Client: I have a 64-residue minibinder against a hydrogenase maturation protease from Synergistota. How does the starting design sit on it?

The target sequence is: MLRPLPLLLDPCCGENASPPGDIRSRREPEGRDKELTDRRASFFIFGYGNPFRQDDGAGHHLATLLARDLEKAGKRTRLWLGHQLLPEAALGIEPDDILLFVDASLEEYDHGFALERVRPDAGSNHGLNIHSFGPSWFLTLLGDLGTGFGDAWVLSITGRSFDFGEGLSDECRRRSELARTAFREKFC

The starting binder is: MKIKSDKDIDVEALLESDNYYELIRKGVTRYLFKLFDKENGTFIYIIAEEDENGEVRIIRVYTN

The predicted pose of the binder on its target:
């Protein structure tokens, strides 16, 4: 079942539709500073995995928290949650977006997580036979769609517990908090 | 339905369906079609592009 983008991903315009029809004779025109403020970095976060398989829910969990952190920092933020990256997730991406892919990994990292830049699969000119693939595949798809983006990052959290059940193991929860702190220091 | 190459795909039939997304970037119109392959029980994604003459051509087919 595909989920539509959550309301939390709804772009907040930052202003209501229209104020009441007041007469304003003294109002100064907005300066360029107000327009530049509206051009703050825009993030699109993709959290994926199966939240009913313990640590495989880390992508959903952490992506949700990072979206809240970015919103608190005044960043325009959209969030996509799913079981895996699918082409439909690309439909809302805009040219200046910073893309963040968040999921669980079996890899061991020094602090239980890695935050790394990701690029399209270089040198690939062929059609892709796609099963279930990571962010580099997804960025290649963006190229096929003619969709630009500003930058792209993958945040991987070491997971170890994948039995049926909701909730992260204590270790994965701790790793997620370390990753969250590192992310805020870099982007907030 | 079996899709092995671009020749197996009727783009005009796909455009008549409501099961696609349209994207316009820098004046270029592209389509994302999502099809259910009943034979394999999987989804197939097709990206197509409209040229300057209005003809729609398949760019990429993603299969399992």
């Amino acid at each position: 079942m595909l989920r539509p983008l959550p309301l939390l991903l709804d772009p907040c315009c930052g202003e209501n539709a229209s104020p009441p029809g007041d007469i304003r004779s003294r109002r100064e025109p907005e300066g360029r500073d107000k327009e530049l403020t509206d051009r703050r970095a825009s993030f699109f976060i993709f959290g994926y995995g199966n939240p009913f398989r313990q640590d495989d829910g880390a992508g959903h969990h952490l992506a949700t928290l990072l979206a809240r952190d970015l919103e608190k920092a005044g960043k325009r933020t959209r969030l996509w949650l799913g079981h895996q990256l699918l082409p439909e997730a690309a439909l809302g991406i805009e040219p200046d977006d910073i893309l963040l892919f968040v999921d669980a990994s079996l890899e061991e990292y020094d602090h239980g997580f890695a935050l790394e830049r990701v690029r399209p699969d270089a040198g690939s000119n062929h059609g892709l036979n796609i099963h279930s693939f990571g962010p580099s595949w997804f960025l290649t798809l963006l190229g096929d769609l003619g969709t630009g983006f500003g930058d792209a990052w993958v945040l991987s959290i070491t997971g170890r517990s994948f039995d049926f059940g909701e909730g992260l193991s204590d270790e994965c929860r701790r790793r997620s908090e370390l990753a969250r702190t590192a992310f805020r220091e870099k982007f907030c | 339905m079996k899709i092995k190459s671009d020749k197996d795909i009727d783009v005009e039939a796909l455009l008549e369906s409501d099961n696609y997304y349209e994207l316009i970037r820098k004046g270029v119109t592209r389509y994302l079609f999502k099809l259910f392959d009943k034979e394999n029980g999987t989804f197939i994604y097709i990206i197509a592009e409209e040229d300057e003459n209005g003809e729609v051509r398949i760019i990429r087919v993603y299969t399992n």

Consultant: Every structure and every verdict on binding here comes from prediction, not measurement. The binder lays four strands against a mostly helical patch. On one side, its Y21, L23 and L32 cover the target's P87, E88 and L91, while its K34 forms a salt bridge and its Y45 a hydrogen bond with E88.

On the other side, the binder's L23, R30 and I47 meet target L145, and its R25 rests on G146. Binder R60 pairs with the target's D144, which also takes a hydrogen bond from binder Y62. The binder's T63 makes a backbone hydrogen bond with target I130.

Client: The first round is Y45H/R60Y. How does it fare?

Consultant: It scores far below the starting design, which remains the parent, the version each round builds on. No reliable pose emerges. Histidine may be too short to reach target E88 as Y45 does, and tyrosine cannot replace R60's salt bridge to target D144. Either could be responsible.

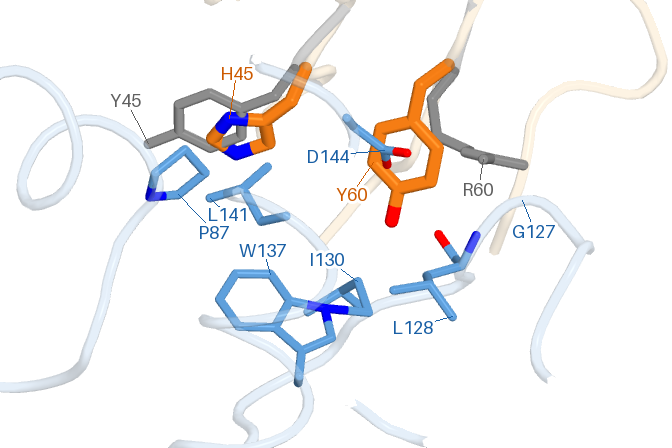
Y45H/R60Y laid onto the parent's pose near target P87, L141 and D144, with old side chains gray, new ones orange and target residues blue. In every panel, a dashed line is a polar contact in that particular model; some don't hold up in repeat predictions, and the text doesn't count them.

Client: What about Y21E/L23S, on the first strand?

Consultant: That falls far below the parent, and the binder's placement becomes uncertain. Both original residues cover target L91, with Y21 also against E88 and L23 against L145. The pair strips away hydrophobic surface and could put one acid beside another.

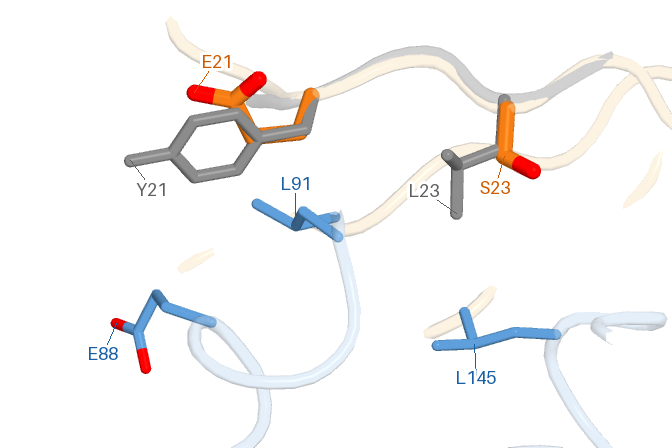
Y21E/L23S overlaid on the parent's pose, with target E88, L91 and L145.

Client: And L32Y alone?

Consultant: Far below the parent, with no trustworthy model of the complex. L32 sits against the target's P87. I infer that this spot suits a compact hydrophobic side chain and has little room for a ring carrying a hydroxyl.

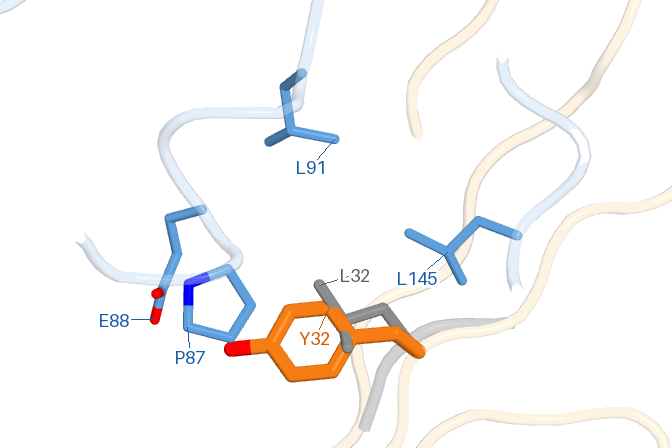
L32Y with target P87, E88, L91 and L145.

Client: How does Y21E/K34D/Y45H do?

Consultant: It scores far below the parent and finds no convincing pose. All three original residues contact target E88. Removing the lysine's positive charge and adding acids probably turns attraction into repulsion, though I cannot divide the blame.

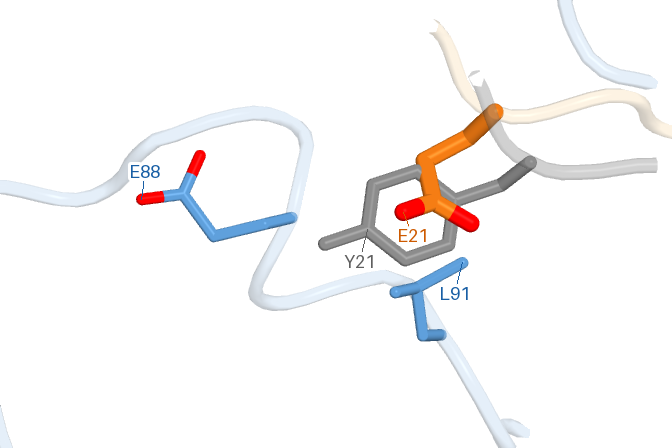
Y21E beside target E88 and L91.

Client: Next is R25V/R30T/Y45N.

Consultant: The score drops far below the parent's, without a dependable pose. In the parent, R25 reaches target G146, R30 lies on L145, and Y45 spans P87 and E88. Each replacement is shorter, so together they may leave gaps across the interface.

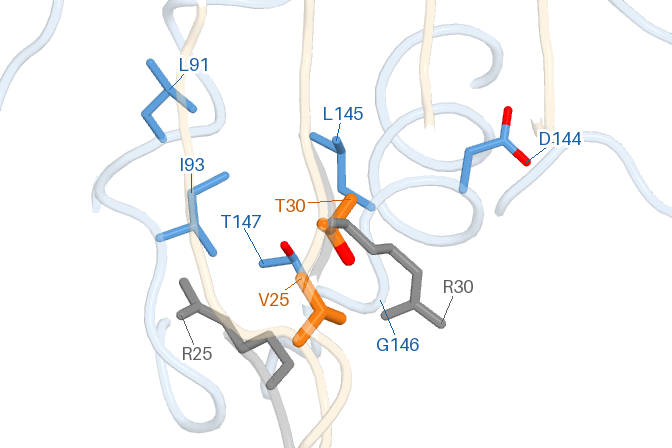
R25V/R30T placed on the parent's pose near target L145, G146 and T147.

Client: What happens with E16A/R30Y/K34R?

Consultant: It scores above the parent and takes its place. Where R30 meets only target L145, Y30 lies across D144, L145 and G146, plausibly because a flat ring covers this helix end well. R34 keeps the salt bridge to target E88 with less packing, and position 16 makes no lasting contact either way.

The binder also shifts, so its R25 hydrogen-bonds to target T147, its V61 meets L128 and its N64 meets F133. No single mutation can claim the gain.

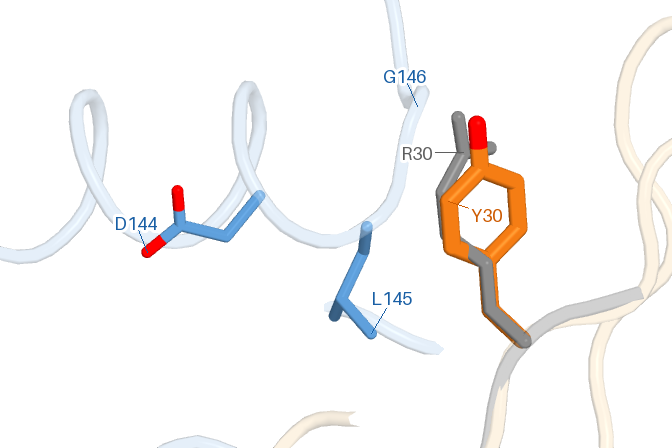
R30Y with target D144, L145 and G146, the old binder laid onto the new pose.

Client: On that new parent, what does I3F/R60Y do?

Consultant: It lands far below, with no credible pose. I3 only grazes target L128 and N129. R60 does much more, forming the salt bridge to target D144, hydrogen-bonding to the G127 backbone and lying against L128 and I130. Losing that arginine is my main suspect, although it again changes in company.

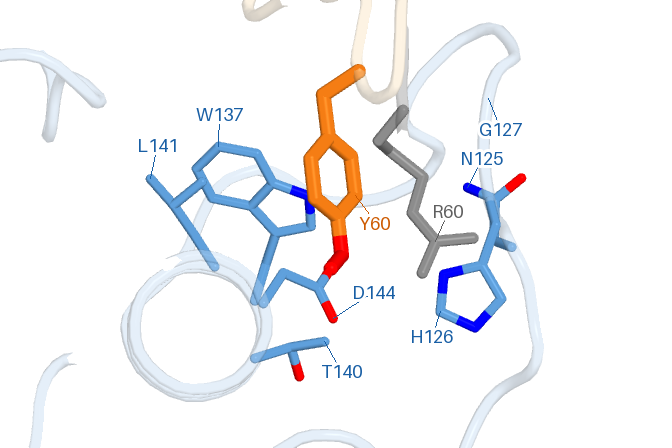
R60Y among target G127, W137, L141 and D144.

Client: And N19Q/Y30A?

Consultant: This pair scores far below the parent, and the prediction cannot place it reliably. N19 is a loop residue with no regular target contact. Alanine at 30 removes the ring covering target D144, L145 and G146, which seems the likelier cause.

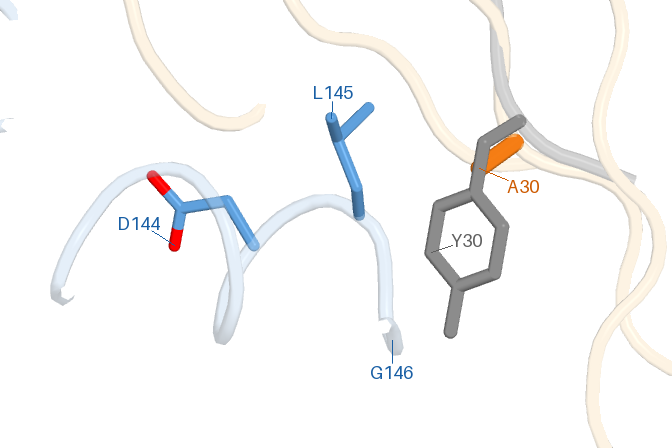
Y30A next to target D144, L145 and G146.

Client: How about I59M?

Consultant: It scores below the parent. I59 rests against target D144, whereas methionine loses that contact and merely brushes L128. The branched isoleucine, well suited to a strand, may hold its place better than a flexible chain.

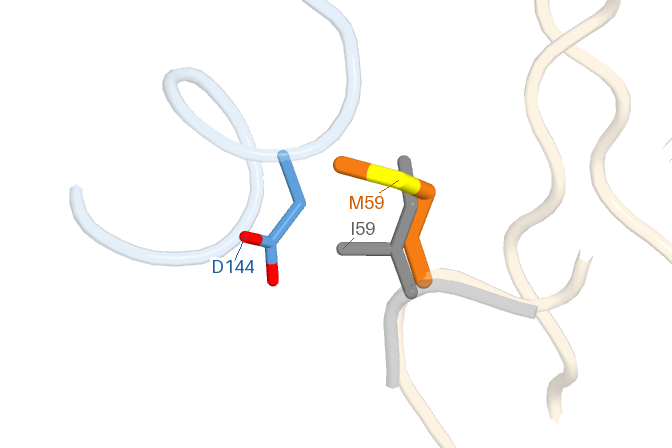
I59M with target D144.

Client: What comes of Y21R/G41K/E52D?

Consultant: A score far below the parent's, and an unresolved pose. Y21 lies on target E88 and L91, while G41 and E52 have no consistent contact. Replacing a glycine could disturb the binder's own fold, but this round cannot separate the three mutations.

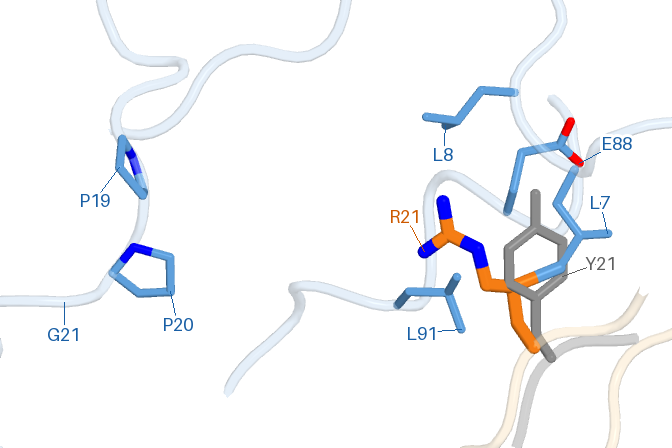
Y21R near target L7, L8, E88 and L91.

Client: Then comes K2R/I47T.

Consultant: It scores far above the parent and is carried forward. T47 keeps isoleucine's contacts with target L141, D144 and L145 and adds a hydrogen bond to D144. Threonine is still branched, and its hydroxyl suits a spot where leucines border an acid.

The pose shifts, and binder R60 gains contact with target T140. Position 2 stays clear of the target, so I47T is the more plausible source, though it is not isolated.

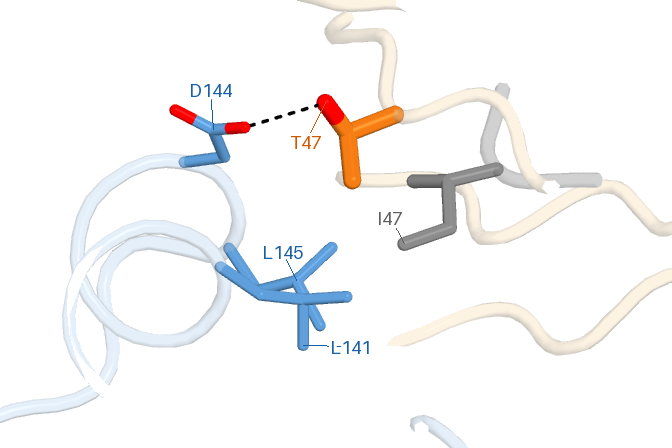
I47T against target L141, D144 and L145.

Client: What if those interface positions revert, with Y30R/R34K/T47I?

Consultant: The result is far below the parent. K34 forms a salt bridge with target E88, which R34 hardly reaches in this parent. However, I47 loses the hydrogen bond to target D144, and R30 contacts only L145, despite bonding to its backbone.

As the binder moves, its I59 leaves target D144, its R60 leaves T140, and its Y62 loses a hydrogen bond to the L141 backbone. The contacts around this helix seem to depend on one another.

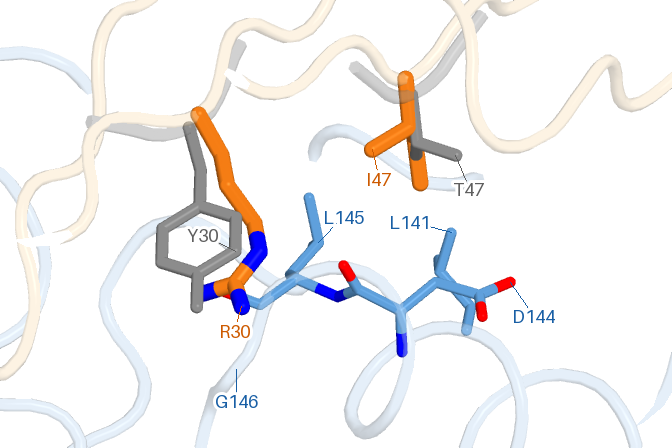
T47I/Y30R with target L141, D144, L145 and G146, the old binder superimposed on the new pose.

Client: And Y21R by itself?

Consultant: It scores about level with the parent, which stays. Arginine gives up the contact with target E88 but still lies on L91, presumably through its long hydrocarbon stem. That points toward G41K or E52D in the earlier loss, although the parent has changed since.

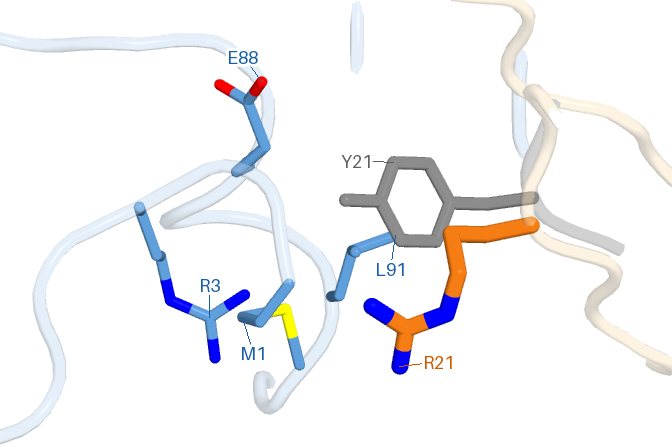
Y21R with target M1, R3, E88 and L91.

Client: How does I59M/R60F/V61T go, on the fourth strand?

Consultant: Far below the parent, with no reliable placement. I59M is already unfavorable alone on an earlier parent, and phenylalanine removes R60's salt bridge to target D144. V61 only skims target N125, so the disruption around D144 is the likelier explanation.

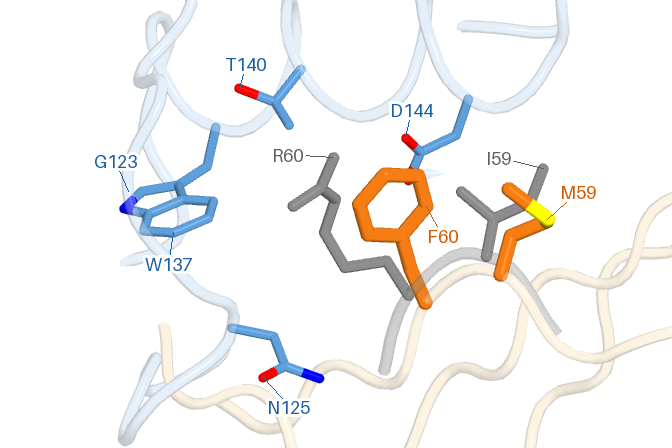
I59M/R60F laid onto the parent's pose near target W137, T140 and D144.

Client: What about R25Q/Y30H/Y45L?

Consultant: That scores far below the parent. Q25 still rests on target G146, but H30 keeps only L145, with a hydrogen bond to its backbone. L45 retains target P87 while losing I130 and E88, including the tyrosine's hydrogen bond.

The pose shifts too, pulling binder L23 off target L91 and L145, and binder T47 off L141. The smaller side chains appear unable to keep the sheet seated.

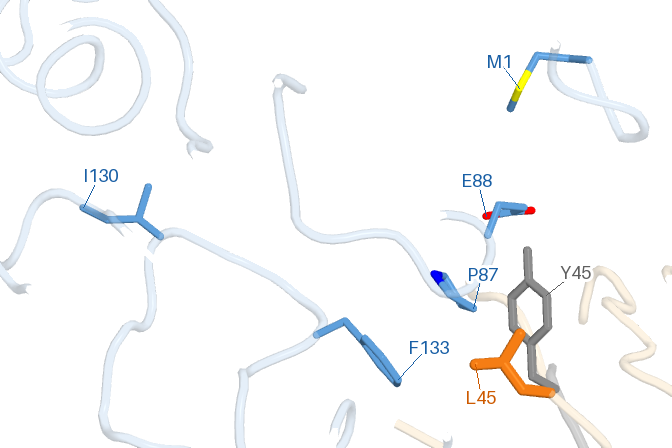
Y45L with target P87, E88, I130 and F133.

Client: And N64I, at the binder's C-terminus?

Consultant: It scores above the parent and replaces it. The asparagine makes only glancing contact with target N129, I130 and H131, whereas isoleucine settles against P87 and F133. Binder Y62 loses contact with target W137, but covering that proline and aromatic ring apparently outweighs the loss. This gain belongs to a single mutation.

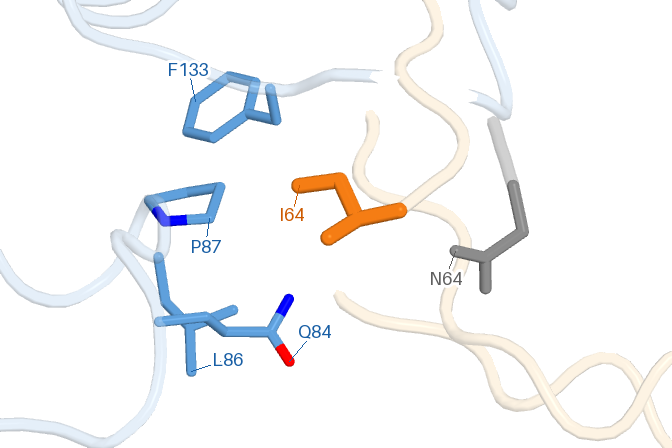
N64I with target L86, P87 and F133, the old binder laid onto the new pose.

Client: What does Y21R/L35S do?

Consultant: It scores much the same as the parent, so neither mutation is kept. R21 again holds target L91 and lets go of E88. Position 35 does not engage the target as leucine or serine.

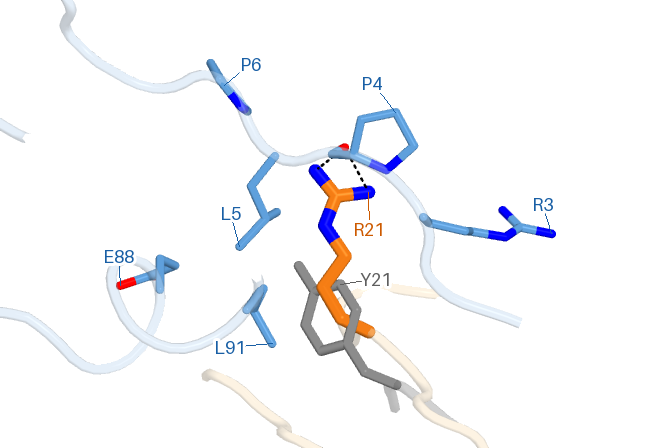
Y21R near target L5, E88 and L91.

Client: And Y21R/K38E/I58P?

Consultant: Neither clearly above nor below, so the parent stands. R21 trades target E88 for L7 and keeps L91. E38 grazes target M1 and R3, and position 58 remains out of contact. In a shifted pose, binder S17 and N19 meet target P4, and N19 also meets L5. These extra contacts bring no net predicted benefit.

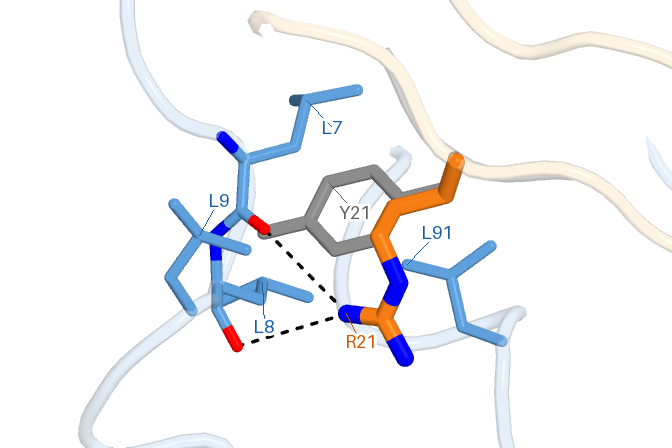
Y21R with target L7, L8, L9 and L91, the old binder overlaid on the new pose.

Client: Which design is best overall?

Consultant: The one carrying K2R/E16A/R30Y/K34R/I47T/N64I. It scores far above the start, and its interface is predicted with confidence.

Its sequence is: MRIKSDKDIDVEALLASDNYYELIRKGVTYYLFRLFDKENGTFIYITAEEDENGEVRIIRVYTI

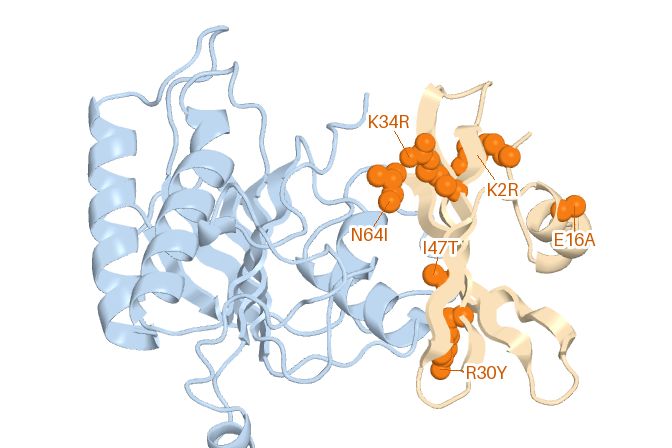
The whole final complex, with the target pale blue, the binder pale orange and side chains that differ from the start as orange spheres.

Client: So what does this target want from a binder?

Consultant: The predictions favor a sheet that serves the target's acids, D144 and E88, while covering the hydrophobic surface around them. For D144, they favor arginine at binder position 60, a small hydroxyl-bearing threonine at 47 and tyrosine at 62, with isoleucine packed alongside at 59. For E88, they favor tyrosine at 45 and a positive side chain at 34.

Around those, the preferred binder has tyrosine at 30 over target D144 to G146, leucine at 23 on L91 and L145, leucine at 32 on P87, and isoleucine at 64 on P87 and F133. Position 21 can cover target L91 with either tyrosine or arginine.

Avoid tyrosine at 32 and methionine at 59, each unfavorable alone. The combined mutations also argue, less directly, against acids facing target E88, aromatic replacements for R60, and smaller side chains at 23, 30 or 45.